# Side-chain replacements in a minibinder against an XRE family transcriptional regulator

The target was an XRE family transcriptional regulator from Cytophagales.

Target sequence: MSDITEQVGALIREARKAKGLSQEELAKLMGVTKAAISGYETGKQNLTVGTLYKVSIALNLPLKISLG

Starting minibinder sequence: MKYAKARETYYDENGEVVAIILSFYEDGEKVFSFEFYDPEKKPKVVKEFEFIEISEDDMSDKDKKLFEEYLKFAKEEAKKQ

This is the structural model for those sequences.
């Protein structure tokens, strides 16, 4: 039902899986806990643009945000 | 007012993910998107697609605020050269 945070979290999860990383491995790259990664991916924590950008850097997978 | 979300995963000919796009719609029009992508590859095929439509009355206050923040950021990005 609360759909935007879950969908953005799913975007993070799919990007991580595309790079073949576990949640633990992404957590290490970002300097956070595994629980924080789980919270992002399930949409339970802050999903700011800043967080998305940090994920893109950690995954070496550019993030493009577009209008239209 | 109706909002919608679409998630698309693009694959190359080898089955590897080359782009993942989350797009947001307002009243049937795409207003912004987030894309993780591999700049060295071009997508060939959409292999996974999910589209979800939701009325404004079903959105939480948190979701509405996030939508607005994301849209604001997308507008600022569009102004850059």
């Amino acid at each position: 039902m609360s759909d935007i945070t879950e969908q953005v979290g799913a975007l993070i999860r799919e990007a991580r899986k595309a790079k073949g990383l576990s949640q633990e491995e992404l957590a290490k790259l970002m300097g956070v806990t595994k629980a924080a990664i789980s919270g992002y991916e399930t949409g339970k924590q802050n999903l700011t643009v800043g967080t998305l950008y940090k994920v893109s850097i950690a995954l070496n997978l550019p993030l493009k945000i577009s209008l239209g | 007012m109706k909002y919608a979300k679409a998630r698309e995963t693009y694959y190359d000919e080898n089955g590897e993910v080359v782009a993942i796009i989350l797009s947001f719609y307002e009243d049937g029009e795409k207003v912004f998107s987030f894309e993780f992508y591999d700049p060295e590859k071009k997508p060939k095929v959409v292999k996974e697609f999910e589209f979800i439509e939701i009325s404004e009355d079903d959105m939480s206050d948190k979701d509405k605020k996030l939508f607005e923040e994301y849209l604001k950021f997308a507008k600022e990005e569009a102004k850059k050269q």

All structures and outcomes were computed, and none was confirmed by experiment.

(1) Predicted affinity for the E35D/F36W/E50I variant fell far below that of the starting design, which remained the reference. Binder Phe36 had lain against target Leu11, Ala15, Val55, Ser56, Leu61 and Leu63; the larger Trp36 added Ile12 and Leu52 but left Ser56. Binder Asp35 kept the backbone hydrogen bond to target Lys64, Ile50 made no lasting contact, and binder Arg7 and Leu22 lost target Gln7. The indole may have shifted the fit, although no replacement was isolated.

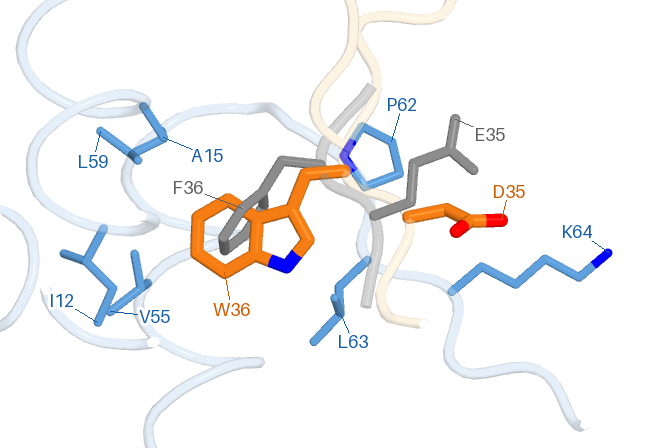
F36W and E35D (old side chains gray, new orange) with target residues (blue) including Ile12, Ala15, Val55 and Lys64. In every panel, a dashed line is a polar contact in that particular model; the description keeps to bonds found in a majority of the models.

(2) For F36W with Y70Q, the conclusion was that predicted binding deteriorated sharply. No reliable complex was obtained. In the reference, binder Tyr70 had covered target Ile4, Val8 and Val49 and hydrogen-bonded to the Leu47 backbone. Losing that ring, enlarging residue 36, or both could have been responsible.

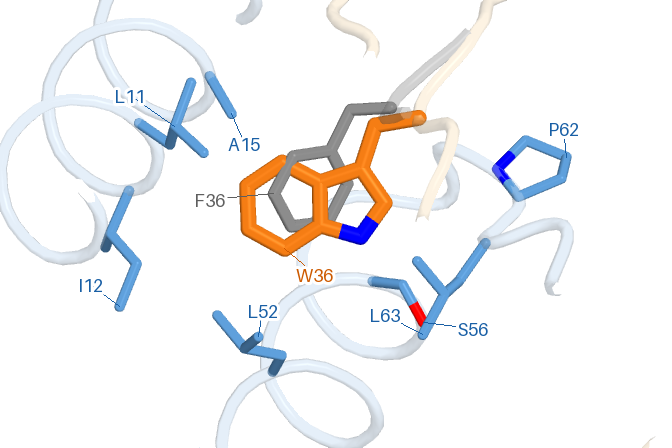
F36W with target Leu11, Ile12, Leu52 and Leu63.

(3) The modelled effect of L22F, F67M and A78Y on binding was strongly negative. Binder Leu22 had touched target Gln7, Val8 and Leu11, whereas Phe22 kept only Gln7, suggesting that the ring fitted this helix poorly. Binder Met67 and Tyr78 retained target Ile4 and Leu67, respectively, but their contributions could not be separated.

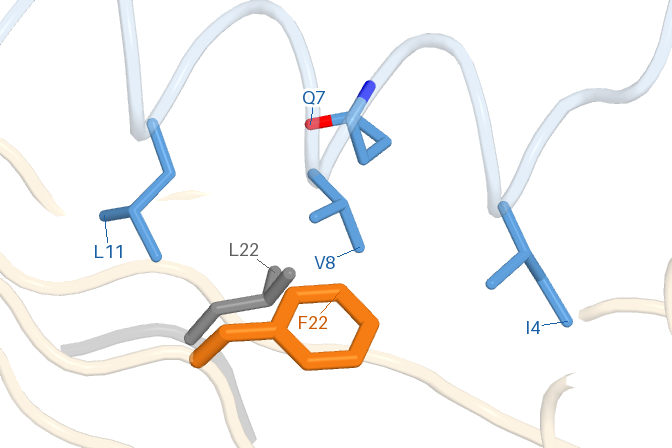
L22F with target Ile4, Gln7, Val8 and Leu11.

(4) What F34S did to predicted binding was weaken it greatly. The binder could no longer be placed with confidence. Its Phe34 had rested on target Leu52 and Ile65, and a small, polar serine probably left this nonpolar surface uncovered.

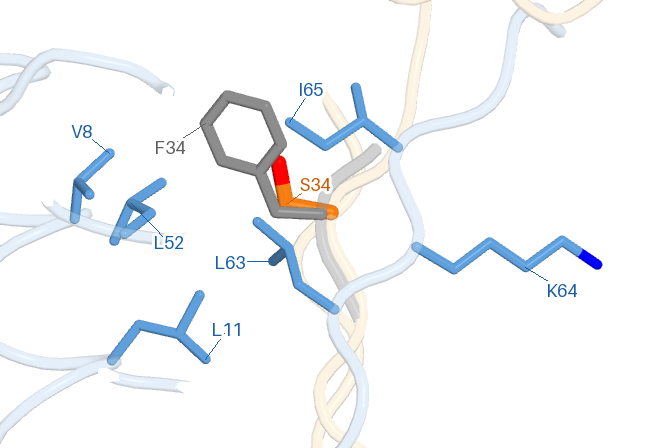
F34S with target Leu11, Leu52 and Ile65.

(5) R7L with F36Y had a favorable computed effect on binding, and this design became the reference. Binder Leu7 traded the arginine's hydrogen bond to target Gln7 for nonpolar contact with Ala10 and Leu11. Binder Tyr36 kept the phenylalanine's partners and added a hydrogen bond to the backbone of target Leu52. Either change could have helped.

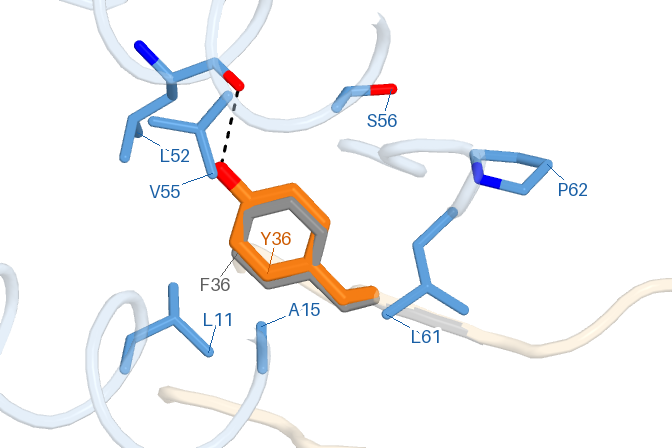
F36Y with target Leu11, Leu52, Val55 and Ser56.

(6) With I20F, S33N and F67K, recognition of the target was expected to deteriorate severely, and no dependable arrangement emerged. Binder Ile20 had contacted target Leu11, Glu14 and Ala15, Ser33 had paired with the target backbone at Ser66, and Phe67 had covered target Ile4. Crowding at position 20 and a charge beside Ile4 were both plausible causes.

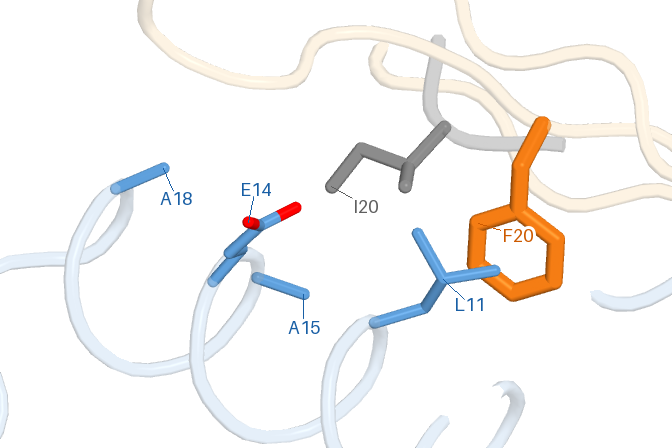
I20F with target Leu11, Glu14, Ala15 and Ala18.

(7) Predicted affinity for the K5M/I20V/K62N variant went up, and all three replacements were carried forward. Binder Met5 lay against target Asp3 as well as Ile4 and Gln7, while the smaller Val20 kept target Leu11 and Glu14 but released Ala15. Binder Asn62 hydrogen-bonded to target Asn46, which the lysine had only grazed. The short amide may have suited this loop, although the credit could not be divided.

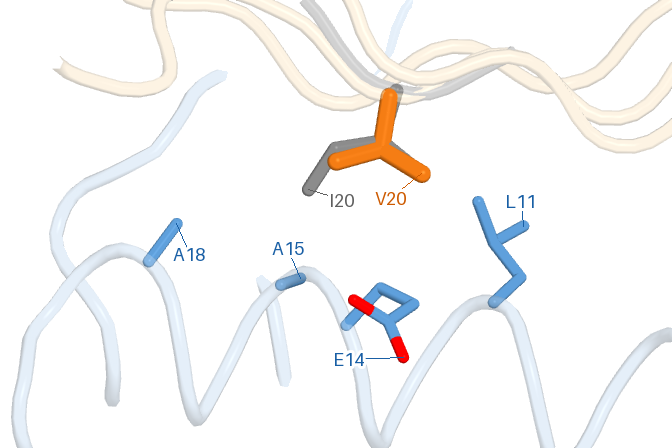
I20V with target Leu11, Glu14 and Ala15.

(8) For F49L, the finding was that modelled binding improved, making this the new reference. Binder Phe49 had made no persistent target contact, whereas Leu49 reached target Glu14, and neighboring binder Glu50 gained a hydrogen bond to target Gln7. The smaller side chain may have let this strand settle against the target helix.

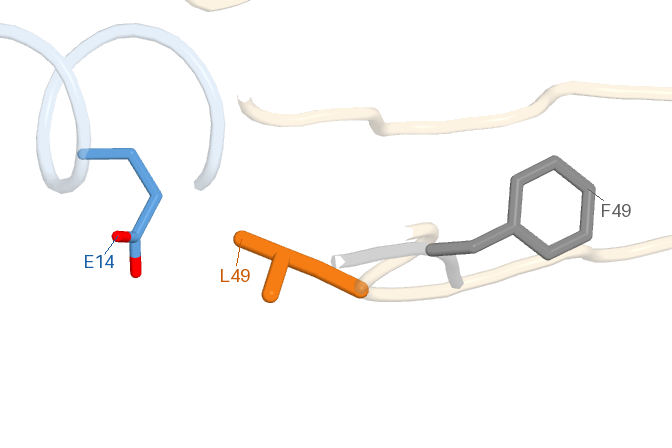
F49L with target Glu14.

(9) The predicted effect of L7V on binding was negative. Binder Leu7 had packed against target Ala10 and Leu11, but Val7 merely brushed Gln7. Valine, although nonpolar, was apparently too short to reach the patch.

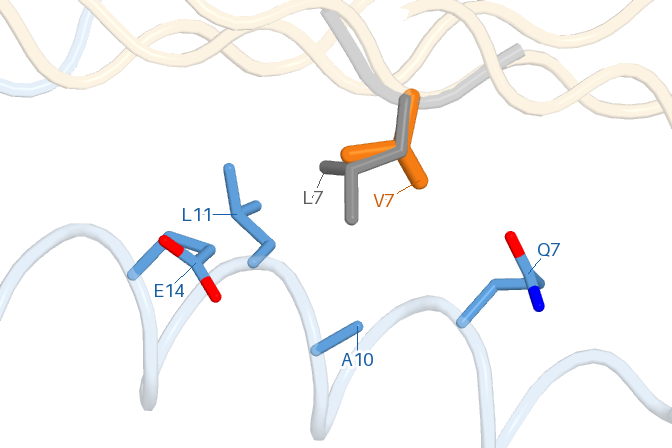
L7V with target Gln7, Ala10 and Leu11.

(10) Together, F34L and Y36F weakened computed binding. Binder Leu34 kept target Leu11 and Ile65 but lost Leu52, and Phe36 lacked the hydroxyl that had bonded to the Leu52 backbone. Binder Leu66 also left target Ile4 and Asn46. New contacts from binder Glu69 to target Thr48 and Val49 evidently did not compensate.

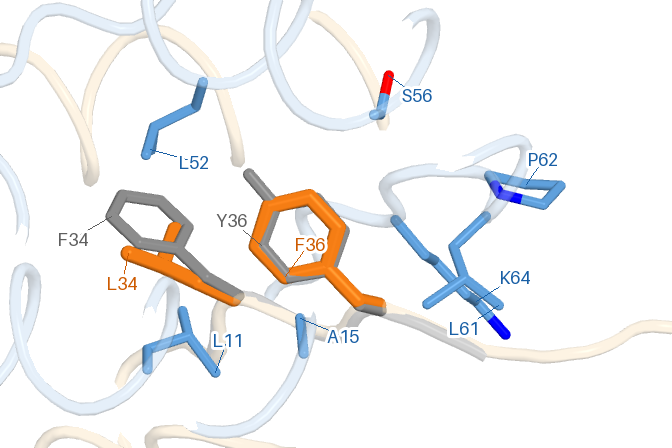
Y36F and F34L with target Leu11, Ala15 and Leu52.

(11) Y10I, Y36F and V45K had an essentially null effect on predicted binding, and the reference was retained. Binder positions 10 and 45 made no stable target contact before or after. Binder Phe36 kept its packing without the bond to target Leu52. That bond therefore seemed dispensable, pointing indirectly to F34L in design 10 and R7L in design 5 as the more influential changes.

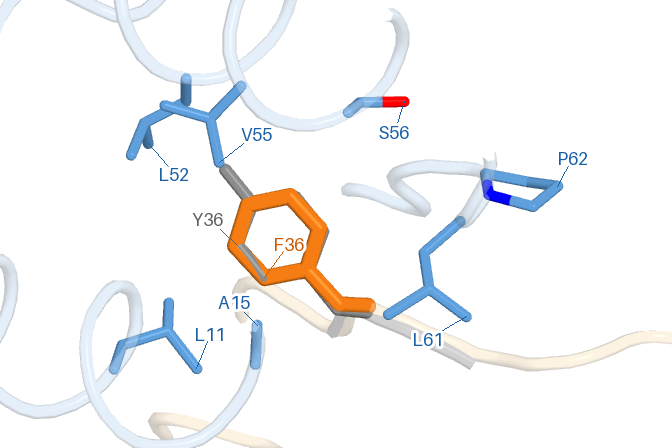
Y36F with target Leu52, Val55, Ser56 and Leu61.

(12) With M5I, F34E and Y36F, recognition was predicted to deteriorate greatly. The complex was too uncertain for contacts to be assigned. The likeliest cause was a carboxylate where binder Phe34 had met target Leu11, Leu52 and Ile65, in keeping with the serine result. A cost from branched isoleucine at binder position 5 was not excluded.

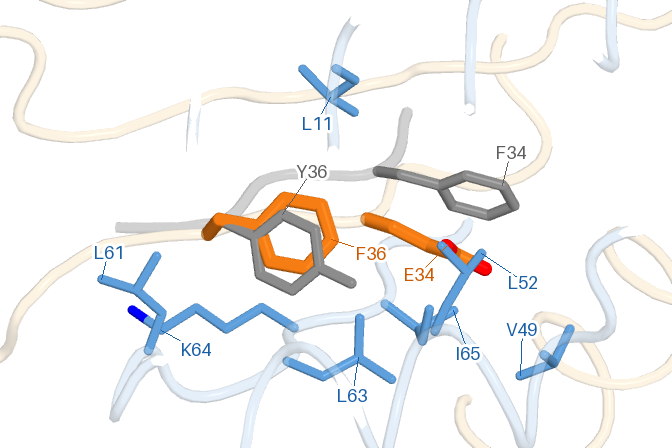
Y36F and F34E with target Leu11, Leu52, Leu63 and Ile65.

(13) Predicted affinity for the E35D variant stayed about the same, and it was not adopted. Binder Asp35 preserved the backbone hydrogen bond to target Lys64 and added packing there, while binder Ser33 gained a hydrogen bond to target Ser66. Because strands pair through main-chain atoms, side-chain length probably mattered little here.

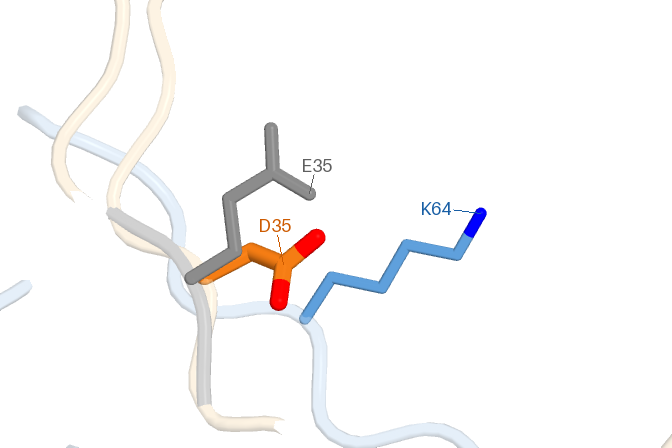
E35D with target Lys64.

(14) For I21K, the result was that modelled binding held roughly steady, leaving the reference unchanged. Both side chains only skimmed target Leu11, so the new charge presumably lay outside the packed interface.

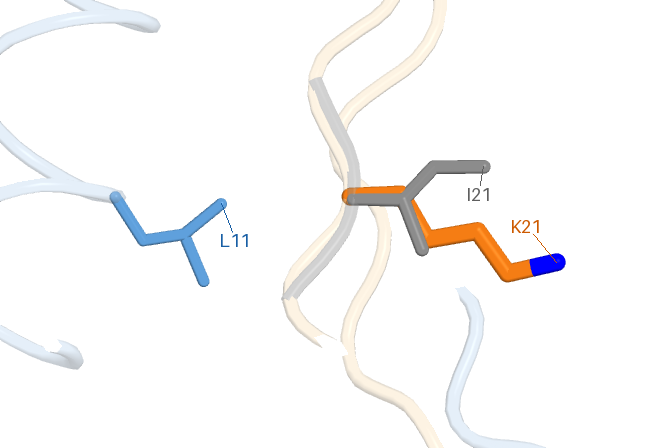
I21K with target Leu11.

(15) The computed effect of V17T, E35Q and L66F on binding was strongly negative. Binder Thr17 and Gln35 maintained the contacts with target Ala18 and Lys64, respectively. Binder Phe66 stayed on target Asn46 but exchanged Ile4 for Thr5, and binder Asn62 lost its bond to Asn46. The ring may have displaced this end of the binder helix, though it was not tested alone.

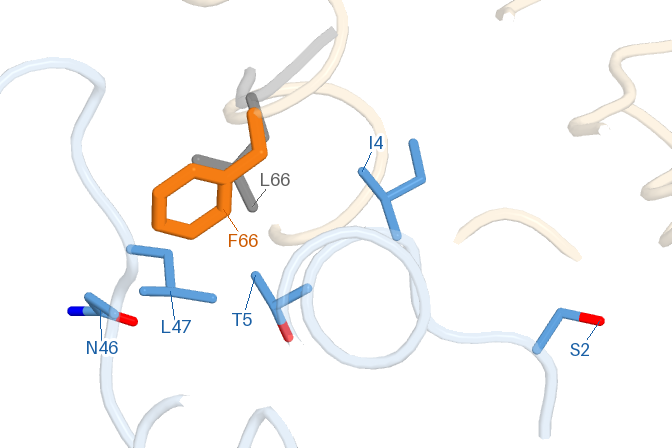
L66F with target Ile4, Thr5 and Asn46.

(16) What L7W did to predicted binding was weaken it substantially. Binder Trp7 kept target Ala10 and Leu11 and even hydrogen-bonded to Gln7. However, binder Leu49, Glu50 and Tyr70 lost their interactions with target Glu14, Gln7 and Ile4, respectively. Taken with valine, this suggested that position 7 needed enough length to reach the helix without the bulk to dislodge other residues.

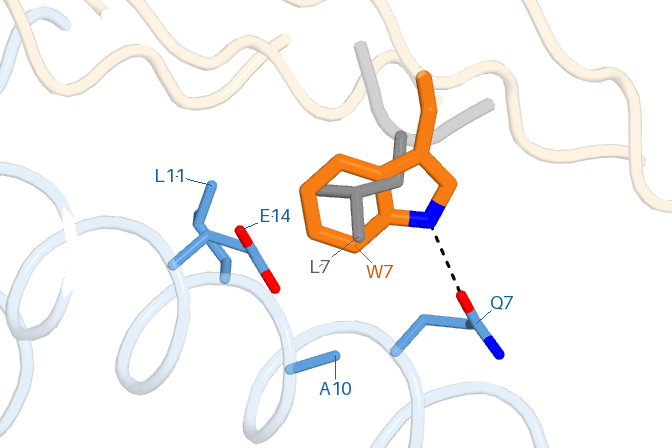
L7W with target Gln7, Ala10, Leu11 and Glu14.

(17) V31P, D63N and K75V had a highly unfavorable effect on modelled binding. Binder Pro31 and Val75 retained target Gly68 and Leu67, respectively. Binder Asn63 removed a like-charge pairing with target Asp3 and bonded to that residue and the Thr5 backbone, but gave up Ser2. Binder Met5, Leu49 and Glu50 also lost contacts. Any electrostatic relief seemed outweighed by rearrangement, whose source was not isolated.

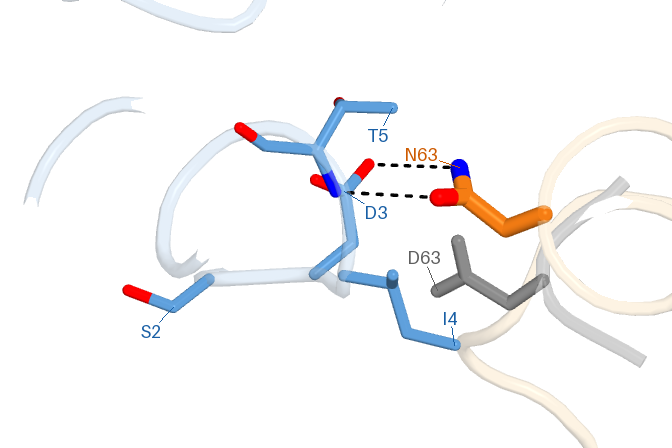
D63N with target Ser2, Asp3, Ile4 and Thr5.

(18) With F32L, F34L and A74E, recognition was expected to deteriorate markedly. Binder Leu32 only grazed target Leu67, on which the phenylalanine had rested, and Leu34 gained target Val8 but again lost Leu52. Binder Glu74 brought a charge against target Ile65, Ser66 and Leu67. Reduced aromatic cover and a poorly solvated carboxylate could each have contributed.

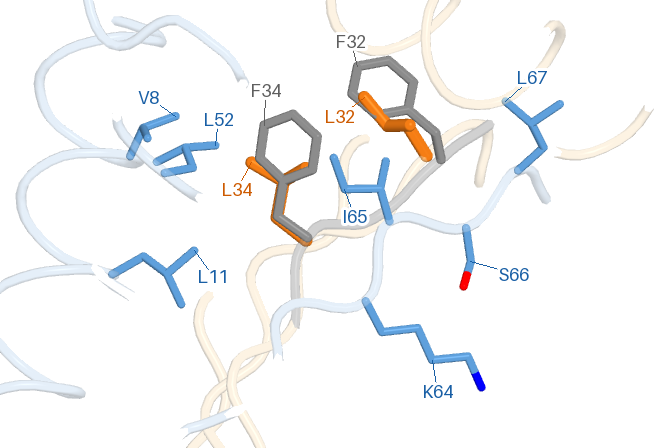
F34L and F32L with target Val8, Leu52, Ile65 and Leu67.

Design 8 was the best overall. It carried K5M, R7L, I20V, F36Y, F49L and K62N, had a confidently modelled interface, and was predicted to bind far better than the starting design.

Final sequence: MKYAMALETYYDENGEVVAVILSFYEDGEKVFSFEYYDPEKKPKVVKELEFIEISEDDMSDNDKKLFEEYLKFAKEEAKKQ

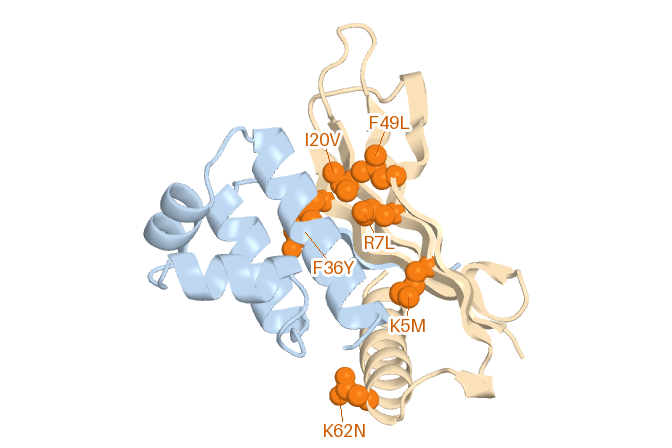
The final complex, with the target pale blue, the binder pale orange and side chains differing from the start as orange spheres.

The predictions favored a binder strand that paired through residues 31, 33, 35 and 37 with the target backbone from Pro62 to Gly68 and presented aromatic rings to the adjacent nonpolar surface: phenylalanine at 34, and tyrosine or phenylalanine at 36. Along the target helix bearing Gln7, Leu11 and Glu14, they favored medium-sized aliphatic side chains, most clearly binder Leu7 and Leu49, with Met5, Val20 and Leu22 supported only by combined replacements. In the best design, binder Leu66, Phe67 and Tyr70 enclosed target Ile4, while binder Asn62 and Asp63 hydrogen-bonded to target Asn46 and Ser2.

The predictions disfavored serine at binder position 34 and either valine or tryptophan at 7. With less certainty, they also disfavored leucine at 34, larger rings at 20, 22, 36 or 66, and charges at 34, 67 or 74. Lysine at 21 and aspartate at 35 were tolerated without predicted benefit.